Editing a minibinder against a Tremellomycetes profilin

This site on profilin mixes aromatic and aliphatic side chains with glutamines and the polar backbone at both ends of the chain. The chemical problem is to cover the nonpolar surface without stranding polar groups that would otherwise hydrogen-bond to water. All structures here are computed, and every statement about binding is a prediction drawn from the modeled interface, not a measurement.

The target sequence: MSWQAYVDDQLLATGKVTKAAIIGKQGGIWAASSGYNLAQKEQDFVTKTAFKDPGAAQGNGITLAGFKFMTIKAEPDEVIGRKGERGVFLVPTTQAILIAEYDAPIQAADANIVVTKLADYLKGVGY

The starting binder, a helical protein of 66 residues: SAAAELYESMSQEEAARLVRQYRREFRERAREAGIDLSEEEVARRMGPALSYEEFLELLEALIASQ

Predicted complex (target, then binder):
Amino acid sequence: MSWQAYVDDQLLATGKVTKAAIIGKQGGIWAASSGYNLAQKEQDFVTKTAFKDPGAAQGNGITLAGFKFMTIKAEPDEVIGRKGERGVFLVPTTQAILIAEYDAPIQAADANIVVTKLADYLKGVGY
Amino acid sequence: SAAAELYESMSQEEAARLVRQYRREFRERAREAGIDLSEEEVARRMGPALSYEEFLELLEALIASQ
């Protein structure tokens, strides 16, 4: 299965995730949903700042494809952003970080289950 | 996909061993063709749950891109 198939079939097709990406911890977009254009500085924030400097993550918020979320949780295993009814989960694996957004009427808990299940699978197989 | 369904039918440990085997083979076959890939470059090109046909397609595409 290609990395794009994980985004398309395991995240988007569930109906619980509206935008998604998989980015390598060493940099580079492995896959992204159509039109989800992450600027280099947004990618660098996710790989270099969000999990390593939670104070900066809290103060900066999370900007993805030009849209800014307020950081509501910043832990080594999960960073969460919200703006109104739209939210984002940043979930690391061994070699990558999953980015999954949701918006109304999708509930945060449903999006979290979907992205966490994929992250756990990838970690289990060495990714 | 059919490959994803097959990986779901095996234990986590079995799937992880197959993934490591495919990544090692991909790197070795690339080196035989004169292409030296890092572990990261292999990971970026090769996700888990690949069929052997997908493995060959990825390898052929890599070699053709040289």
């Amino acid at each position: 299965m290609s990395w794009q198939a994980y985004v398309d079939d395991q995240l988007l097709a569930t109906g619980k995730v509206t935008k998604a990406a998989i980015i390598g911890k060493q940099g580079g977009i492995w896959a992204a949903s159509s039109g989800y254009n992450l600027a280099q500085k947004e990618q660098d924030f996710v790989t270099k700042t969000a999990f390593k400097d939670p104070g900066a993550a809290q103060g900066n918020g999370i900007t993805l494809a030009g849209f800014k979320f307020m950081t509501i949780k910043a832990e080594p295993d999960e960073v969460i952003g919200r703006k109104g009814e739209r939210g984002v989960f940043l979930v690391p694996t061994t070699q990558a970080i999953l980015i999954a957004e949701y918006d109304a009427p999708i509930q945060a808990a449903d999006a979290n289950i979907v992205v966490t299940k994929l992250a756990d699978y990838l970690k289990g197989v060495g990714y | 996909s059919a490959a994803a369904e097959l990986y779901e039918s095996m234990s986590q440990e079995e799937a992880a061993r197959l993934v490591r085997q495919y990544r090692r083979e991909f790197r070795e076959r690339a080196r035989e063709a004169g292409i030296d890939l890092s572990e990261e470059e292999v990971a970026r090109r090769m996700g888990p749950a690949l069929s052997y046909e997908e493995f060959l397609e990825l390898l052929e595409a890599l070699i053709a891109s040289q």

Each round edits the best design so far, called the template, and is compared with it. Edited positions always belong to the binder.

Round 1, Val19→Ile + Arg23→His + Ala49→Ile, is predicted to destabilize the complex. In the template, Val19 rests on the target's Val125 and Tyr127, Arg23 lies against that same tyrosine, and Ala49 has no steady partner. The variant cannot be placed with confidence. Histidine may lack arginine's reach, but the edits cannot be separated, and none is kept.

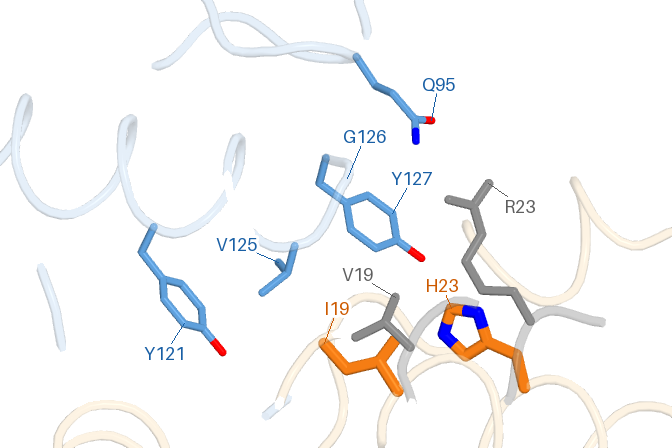
Val19→Ile and Arg23→His near target Gln95, Val125 and Tyr127, with old side chains gray, new ones orange and target residues blue. Only one of the repeated predictions is pictured each time, with dashes for its possible hydrogen bonds; the description keeps to bonds found in a majority of the models.

In round 2, Met46→Gln lowers the predicted affinity. Met46 sits in a loop and hydrogen-bonds through its backbone to the target's Tyr127. Glutamine has the same backbone, yet the model finds no reliable binding position, so methionine's flexible, nonpolar side chain may help support the loop. Met46 stays.

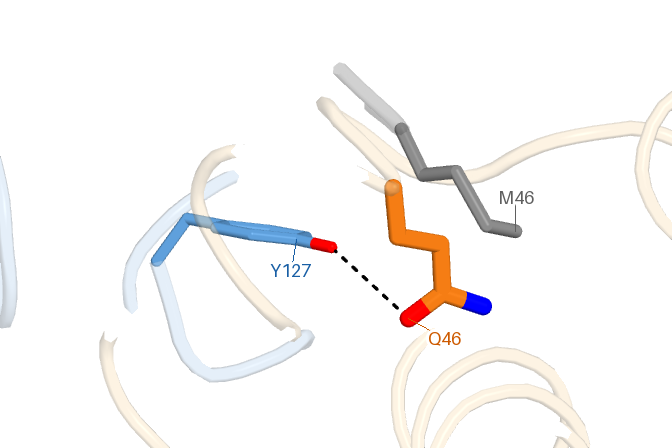
Met46→Gln beside target Tyr127.

Round 3 brings Ala4→Leu + Gln12→Met, and the predicted effect is positive. Ala4, in the first helix, had no steady contact, whereas leucine reaches the target's Gln10 and Tyr121. Met12, in the second helix, covers the target's Gly124 as glutamine did, and binder Ala3 now meets the target's Met1. Added nonpolar surface plausibly suits the tyrosine ring and the exposed patch at the glycine. Both edits enter the template.

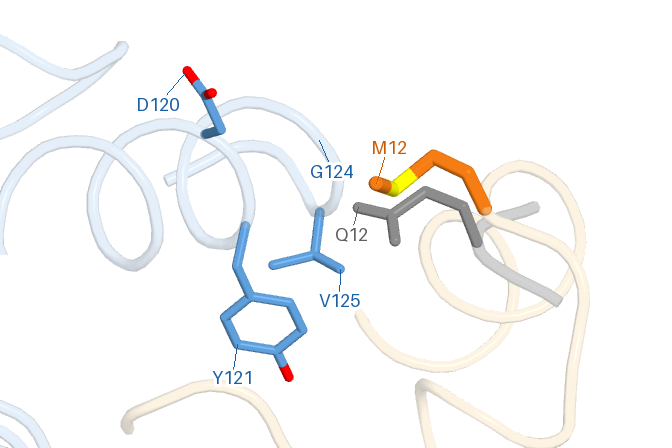
Gln12→Met near target Tyr121, Gly124 and Val125.

With Met46→Trp + Pro48→Lys, round 4 is far less likely to bind, by the model. Pro48 nestles among the target's Trp3, Tyr6, Leu122, Val125 and Tyr127, fitting profilin's known use of aromatic rings to recognize proline. Lysine would bring a charge into that cluster and loosen the loop, while tryptophan adds bulk nearby. Either could explain why no dependable pose emerges, and both are dropped.

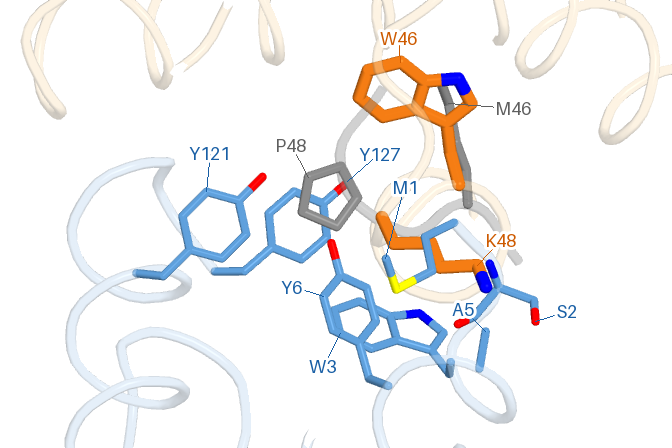
Pro48→Lys and Met46→Trp laid onto the earlier pose, near target Trp3, Tyr6 and Tyr127.

Round 5, Ala3→Gly + Met12→Pro, is predicted to destabilize the complex severely. The template's Ala3 touches the target's Met1, and its Met12 covers the target's Gly124. Glycine and proline both tend to weaken helices, a likely reason that this variant has no well-defined placement. The template stands.

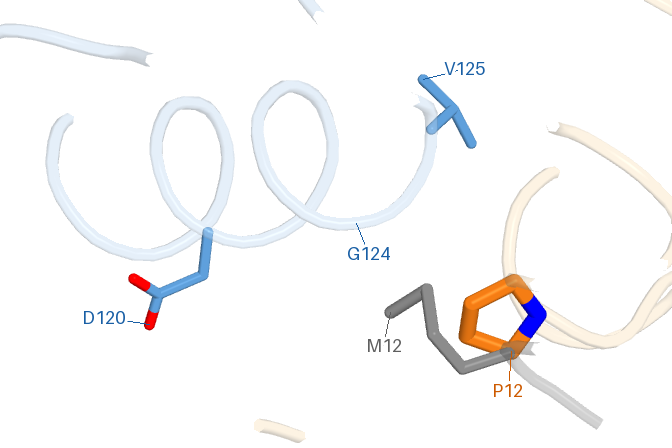
Met12→Pro near target Asp120, Gly124 and Val125.

For round 6, Glu8→Asp + Glu40→Asp + Ala49→Lys, predicted affinity is higher. Position 8 stays clear of the target, and Asp40 meets the target's Gln26 as glutamate did. Lys49 gains a backbone-to-backbone hydrogen bond with the target's Met1, which does not itself require a positive charge. Elsewhere, binder Met12, Ala16 and Arg23 pick up the target's Tyr121, Val125 and Gln95, respectively, while binder Leu4 and Glu54 lose their contacts. This suggests a general reseating, and all three edits are carried forward with the credit shared.

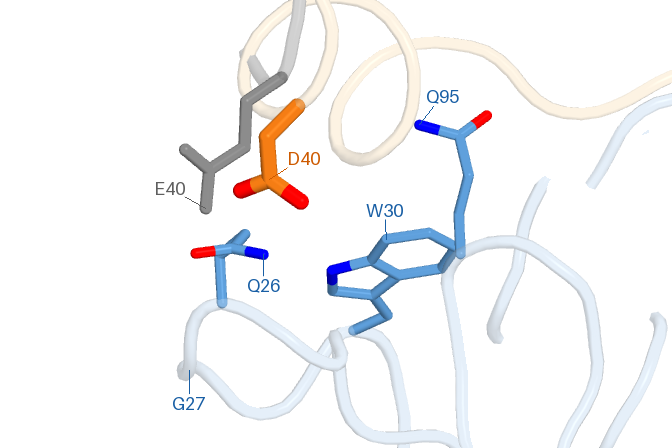
Glu40→Asp near target Gln26, Trp30 and Gln95.

Round 7 pairs Ala3→Ile + Leu58→Ala, and the predicted effect is strongly positive. Ala3 only grazed the target's Gln10, but isoleucine presses against its Tyr6, Gln10 and Tyr121. Position 58 has no steady contact in either form. Binder Leu4 regains the target's Tyr121, and binder Lys49 and Glu54 hydrogen-bond to the backbone of the target's Met1, although Ala16 and Pro48 give up some contacts. Nonpolar packing against the tyrosines is the likeliest source of the gain, but Ile3 is not tested alone. Both edits are kept.

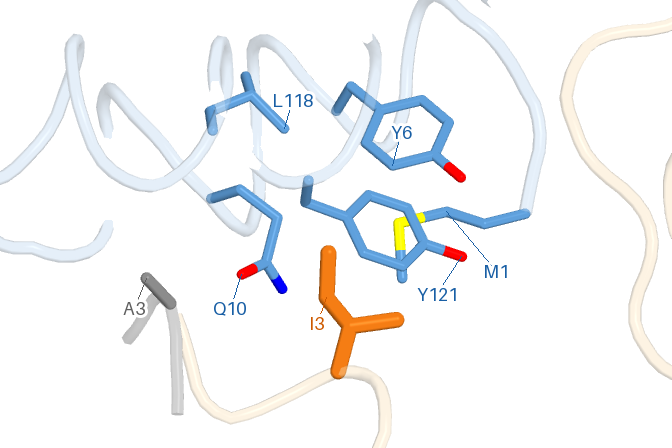
Ala3→Ile near target Tyr6, Gln10 and Tyr121, with the old binder laid onto the new pose.

Round 8, Glu39→Gln + Asp40→Phe + Pro48→Val, has much lower predicted affinity. Glu39 brushes the target's Gln95, Asp40 lies against its Gln26, and Pro48 occupies the aromatic cluster. The variant's position is unresolved. Valine is nonpolar but lacks proline's rigid ring, and phenylalanine may suit the polar loop poorly, so there is more than one possible cause. The edits are discarded.

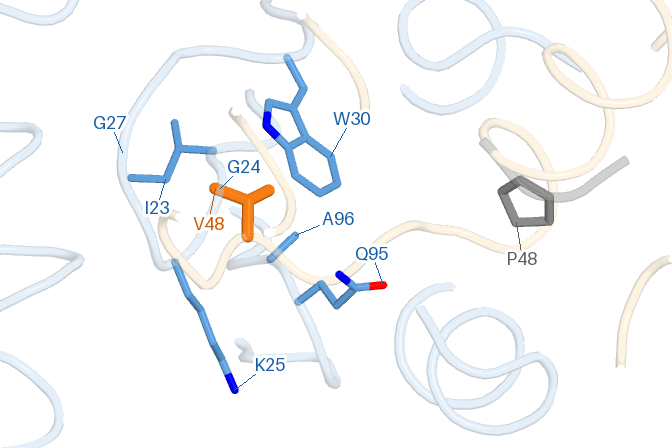
The Pro48→Val variant laid onto the earlier pose, with target Lys25, Trp30 and Gln95 drawn.

Arg23→Ile + Ala43→Leu + Gly47→Ile, in round 9, makes binding far less likely, by the model. Isoleucine cannot supply Arg23's hydrogen bond to the target's Gln95. Ala43 lies against the target's Trp30 and Tyr127 with its backbone bonded to Trp3, and Gly47 skims the target's Trp3 and Tyr127. Larger side chains may crowd this close approach, though no trustworthy pose is available to show it. The template is unchanged.

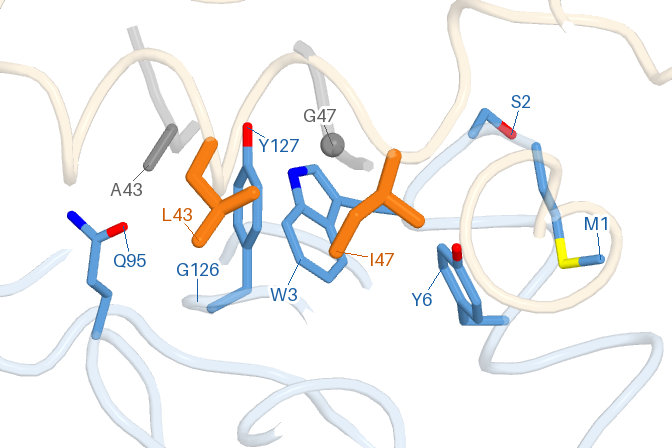
Ala43→Leu and Gly47→Ile laid onto the earlier pose, near target Trp3, Gln95 and Tyr127.

Round 10, Arg44→Tyr, is predicted to stabilize the complex. Tyrosine, in the third helix, preserves the backbone hydrogen bond to the target's Trp3 and the packing on its Trp30, while giving up arginine's contact with Gly28 and hydrogen bond to the Ile29 backbone. Binder Arg23 also releases the target's Gln95, and binder Pro48 its Leu122. These losses do not explain the gain, but a rigid ring may pair with tryptophan more cheaply than a flexible, charged chain does. Tyr44 joins the template.

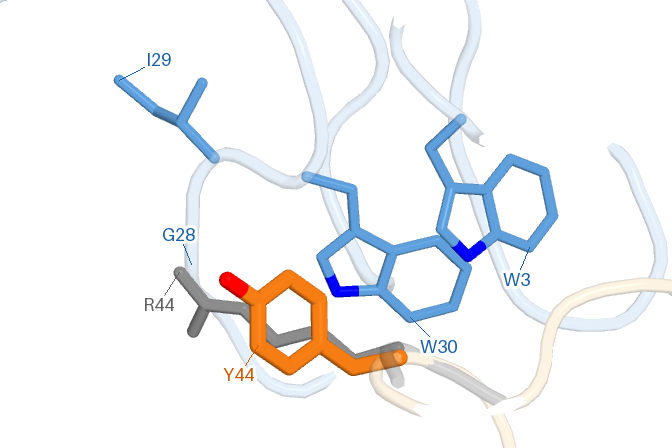
Arg44→Tyr near target Trp3, Gly28, Ile29 and Trp30.

The predicted effect of Val19→Trp in round 11 is strongly negative. Valine fits against the target's Val125 and Tyr127, whereas the tryptophan variant cannot be seated reliably. Space here appears limited, which also agrees with the isoleucine variant of round 1. Val19 remains.

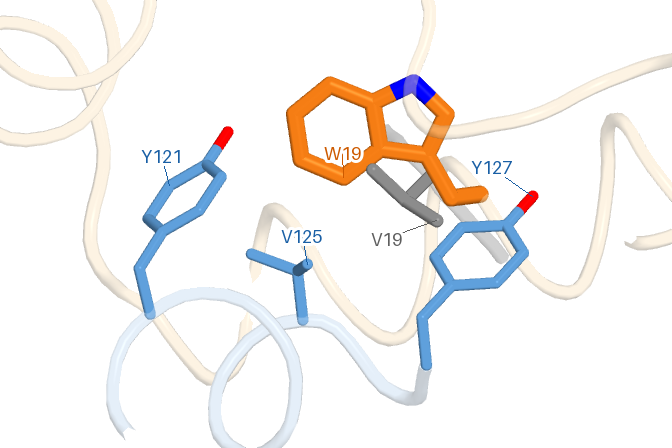
Val19→Trp near target Tyr121, Val125 and Tyr127.

In round 12, Val19→His + Gly47→Pro sharply lowers predicted affinity. His19 still meets the target's Val125 and Tyr127, and Pro47 packs on its Ser2 and Trp3, a closer contact than glycine made. Binder Arg23 and Pro48 gain hydrogen bonds, but Leu4 leaves the target's Tyr121 and Lys49 loses a bond to the target's Met1. The contacts alone do not account for so large a drop; a bulkier, polar ring at 19 or a strained loop might. Neither edit is retained.

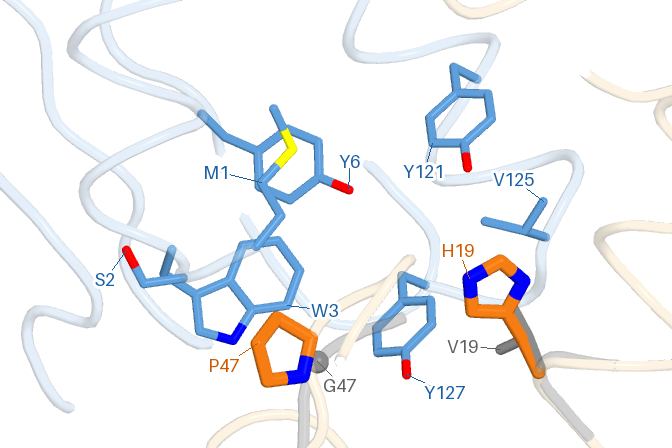
Gly47→Pro and Val19→His near target Ser2, Trp3, Val125 and Tyr127.

Round 13, Asp40→Leu + Glu54→Trp, is predicted to destabilize the complex greatly, and its pose is uncertain. Asp40 faces the target's Gln26, and Glu54, in the fourth helix, hydrogen-bonds to the backbone of the target's Met1. Replacing both acids with hydrophobic residues probably mismatches these polar edges. The acids stay.

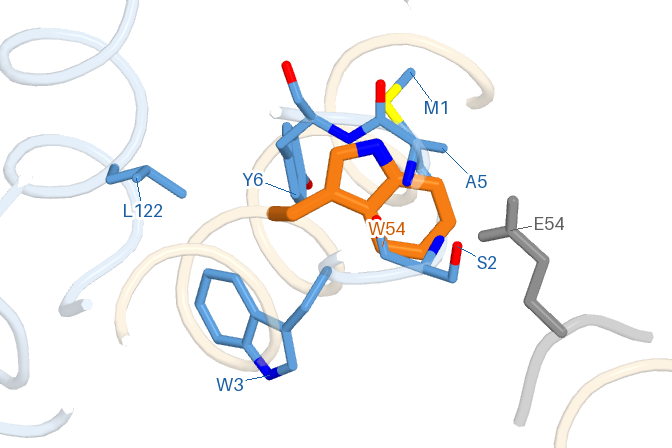
Glu54→Trp laid onto the earlier pose, near target Met1, Ser2 and Trp3.

By the model, round 14's Ile3→Gly + Arg23→Lys + Asp40→Glu is much less likely to bind. Glycine forfeits isoleucine's packing on the target's Met1, Tyr6, Gln10 and Tyr121. Lys23 keeps the target's Tyr127 and adds hydrogen bonds to Gln95 and the Gly126 backbone, while Glu40 bonds to the backbone of the target's Lys25 and Gln26. However, binder Val19 slips off the target's Val125, and binder Pro48 off Val125 and Tyr127. Exposed hydrogen bonds, which compete with water, apparently cannot repay the lost nonpolar packing. The variant is set aside.

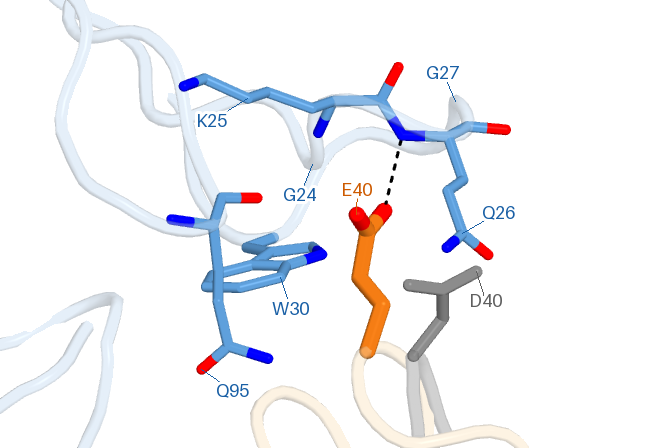
Asp40→Glu near target Gly24, Lys25, Gln26 and Trp30.

Round 15 combines Ala16→Val + Tyr44→Phe + Glu54→Pro, with a large negative predicted effect and no settled pose. Ala16 lightly touches the target's Gly124 and Val125, where valine may be cramped. Proline removes Glu54's carboxylate and could distort its helix. Phenylalanine retains a ring for the target's Trp30, and with these companion edits the result cannot show whether Tyr44's hydroxyl matters. None is adopted.

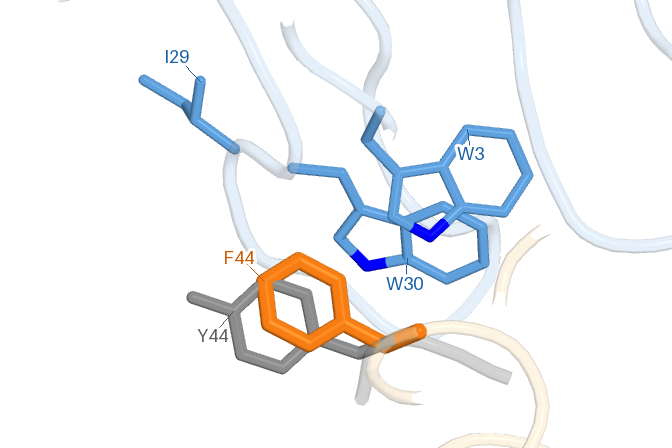
Tyr44→Phe laid onto the earlier pose, near target Trp3, Ile29 and Trp30.

Predicted affinity is lower for Leu4→Ile in round 16. Leucine packs on the target's Tyr121, whereas isoleucine instead makes a backbone hydrogen bond to its Gln10. Binder Leu6 and Tyr7 take up contact with that tyrosine, and binder Ile3 loses the target's Tyr6. Branching nearer the backbone seems to shift the first helix, suggesting that shape matters as well as hydrophobicity. Leu4 is kept.

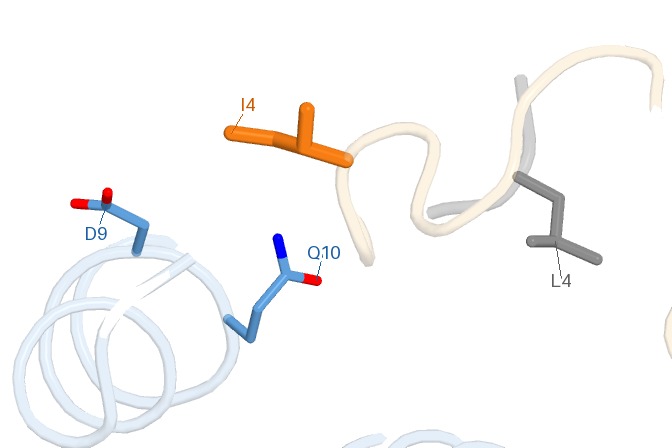
Leu4→Ile near target Asp9 and Gln10, with the old binder laid onto the new pose.

Round 17, Leu4→Glu + Gly47→Ser, is far less likely to bind, by the model, which cannot locate it confidently. Glutamate puts a charge where leucine covered the target's Tyr121. Serine adds a side chain where glycine skims the target's Trp3 and Tyr127, and may restrict the loop's turn. Either could be responsible, and the template holds.

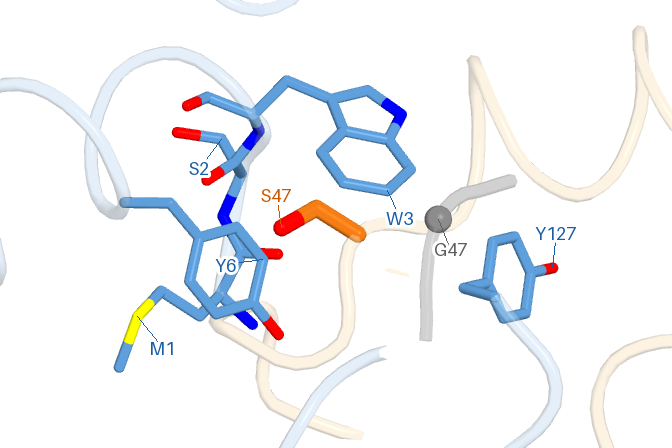
Gly47→Ser laid onto the earlier pose, near target Ser2, Trp3 and Tyr127.

In round 18, Leu4→Met + Arg23→Asp + Met46→Phe is predicted to destabilize the complex heavily, leaving no clear pose. Methionine changes the shape offered to the target's Tyr121, and phenylalanine stiffens a side chain that now only brushes its Tyr127. Aspartate, unlike arginine, is too short to lie along that ring and may be repelled by the target's terminal carboxylate there. These remain inferences, and the edits are dropped.

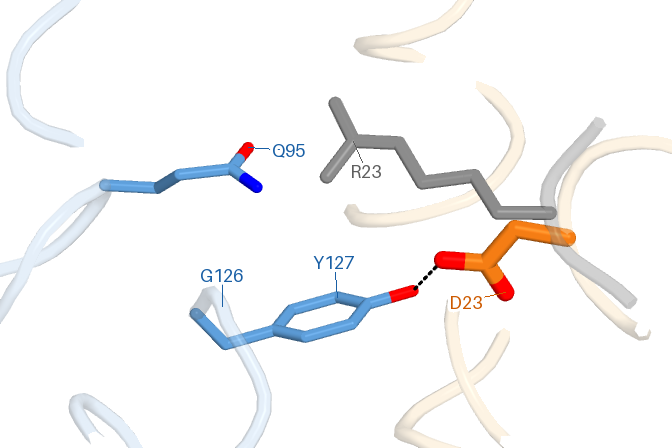
Arg23→Asp near target Gln95, Gly126 and Tyr127.

The best design overall is the template from round 10, with a confidently modeled interface and much higher predicted affinity than the start. It carries Ala3→Ile + Ala4→Leu + Glu8→Asp + Gln12→Met + Glu40→Asp + Arg44→Tyr + Ala49→Lys + Leu58→Ala.

Its sequence: SAILELYDSMSMEEAARLVRQYRREFRERAREAGIDLSEDEVAYRMGPKLSYEEFLEALEALIASQ

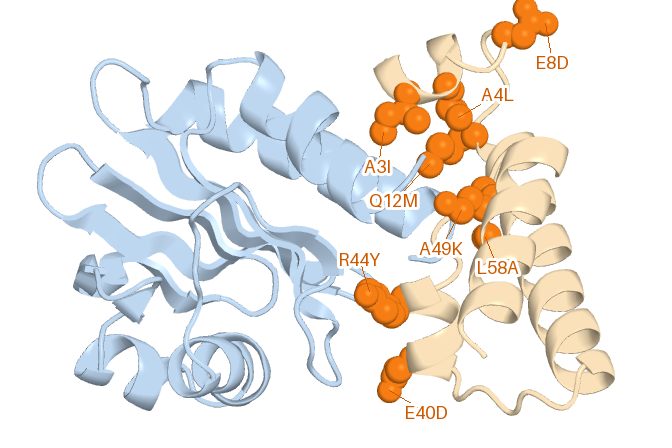
The whole final complex, with the target pale blue, the binder pale orange and side chains that differ from the start as orange spheres.

The predictions favor a binder that covers this target's aromatic residues with well-fitted side chains. Binder Pro48 sits at the center, among the target's Trp3, Tyr6, Val125 and Tyr127. Nonpolar Ile3, Leu4 and Met12 cover the target's Tyr121, compact Val19 and long Arg23 lie against its Tyr127, and Tyr44 offers a ring to its Trp30. Small residues at binder positions 43 and 47, with methionine at 46, appear to suit the close backbone approach. At the edges, the favored design keeps Asp40 by the target's Gln26, and Lys49 and Glu54 bonded to the backbone of its Met1.

Single edits support tyrosine over arginine at 44, leucine over isoleucine at 4, valine over tryptophan at 19 and methionine over glutamine at 46; the other preferences rest on combined edits and are less certain. The predictions weigh against replacing Pro48, adding bulk at 19, 43 or 47, putting glycine or proline into the contacting helices, making the polar edges hydrophobic, and trading nonpolar packing for extra hydrogen bonds.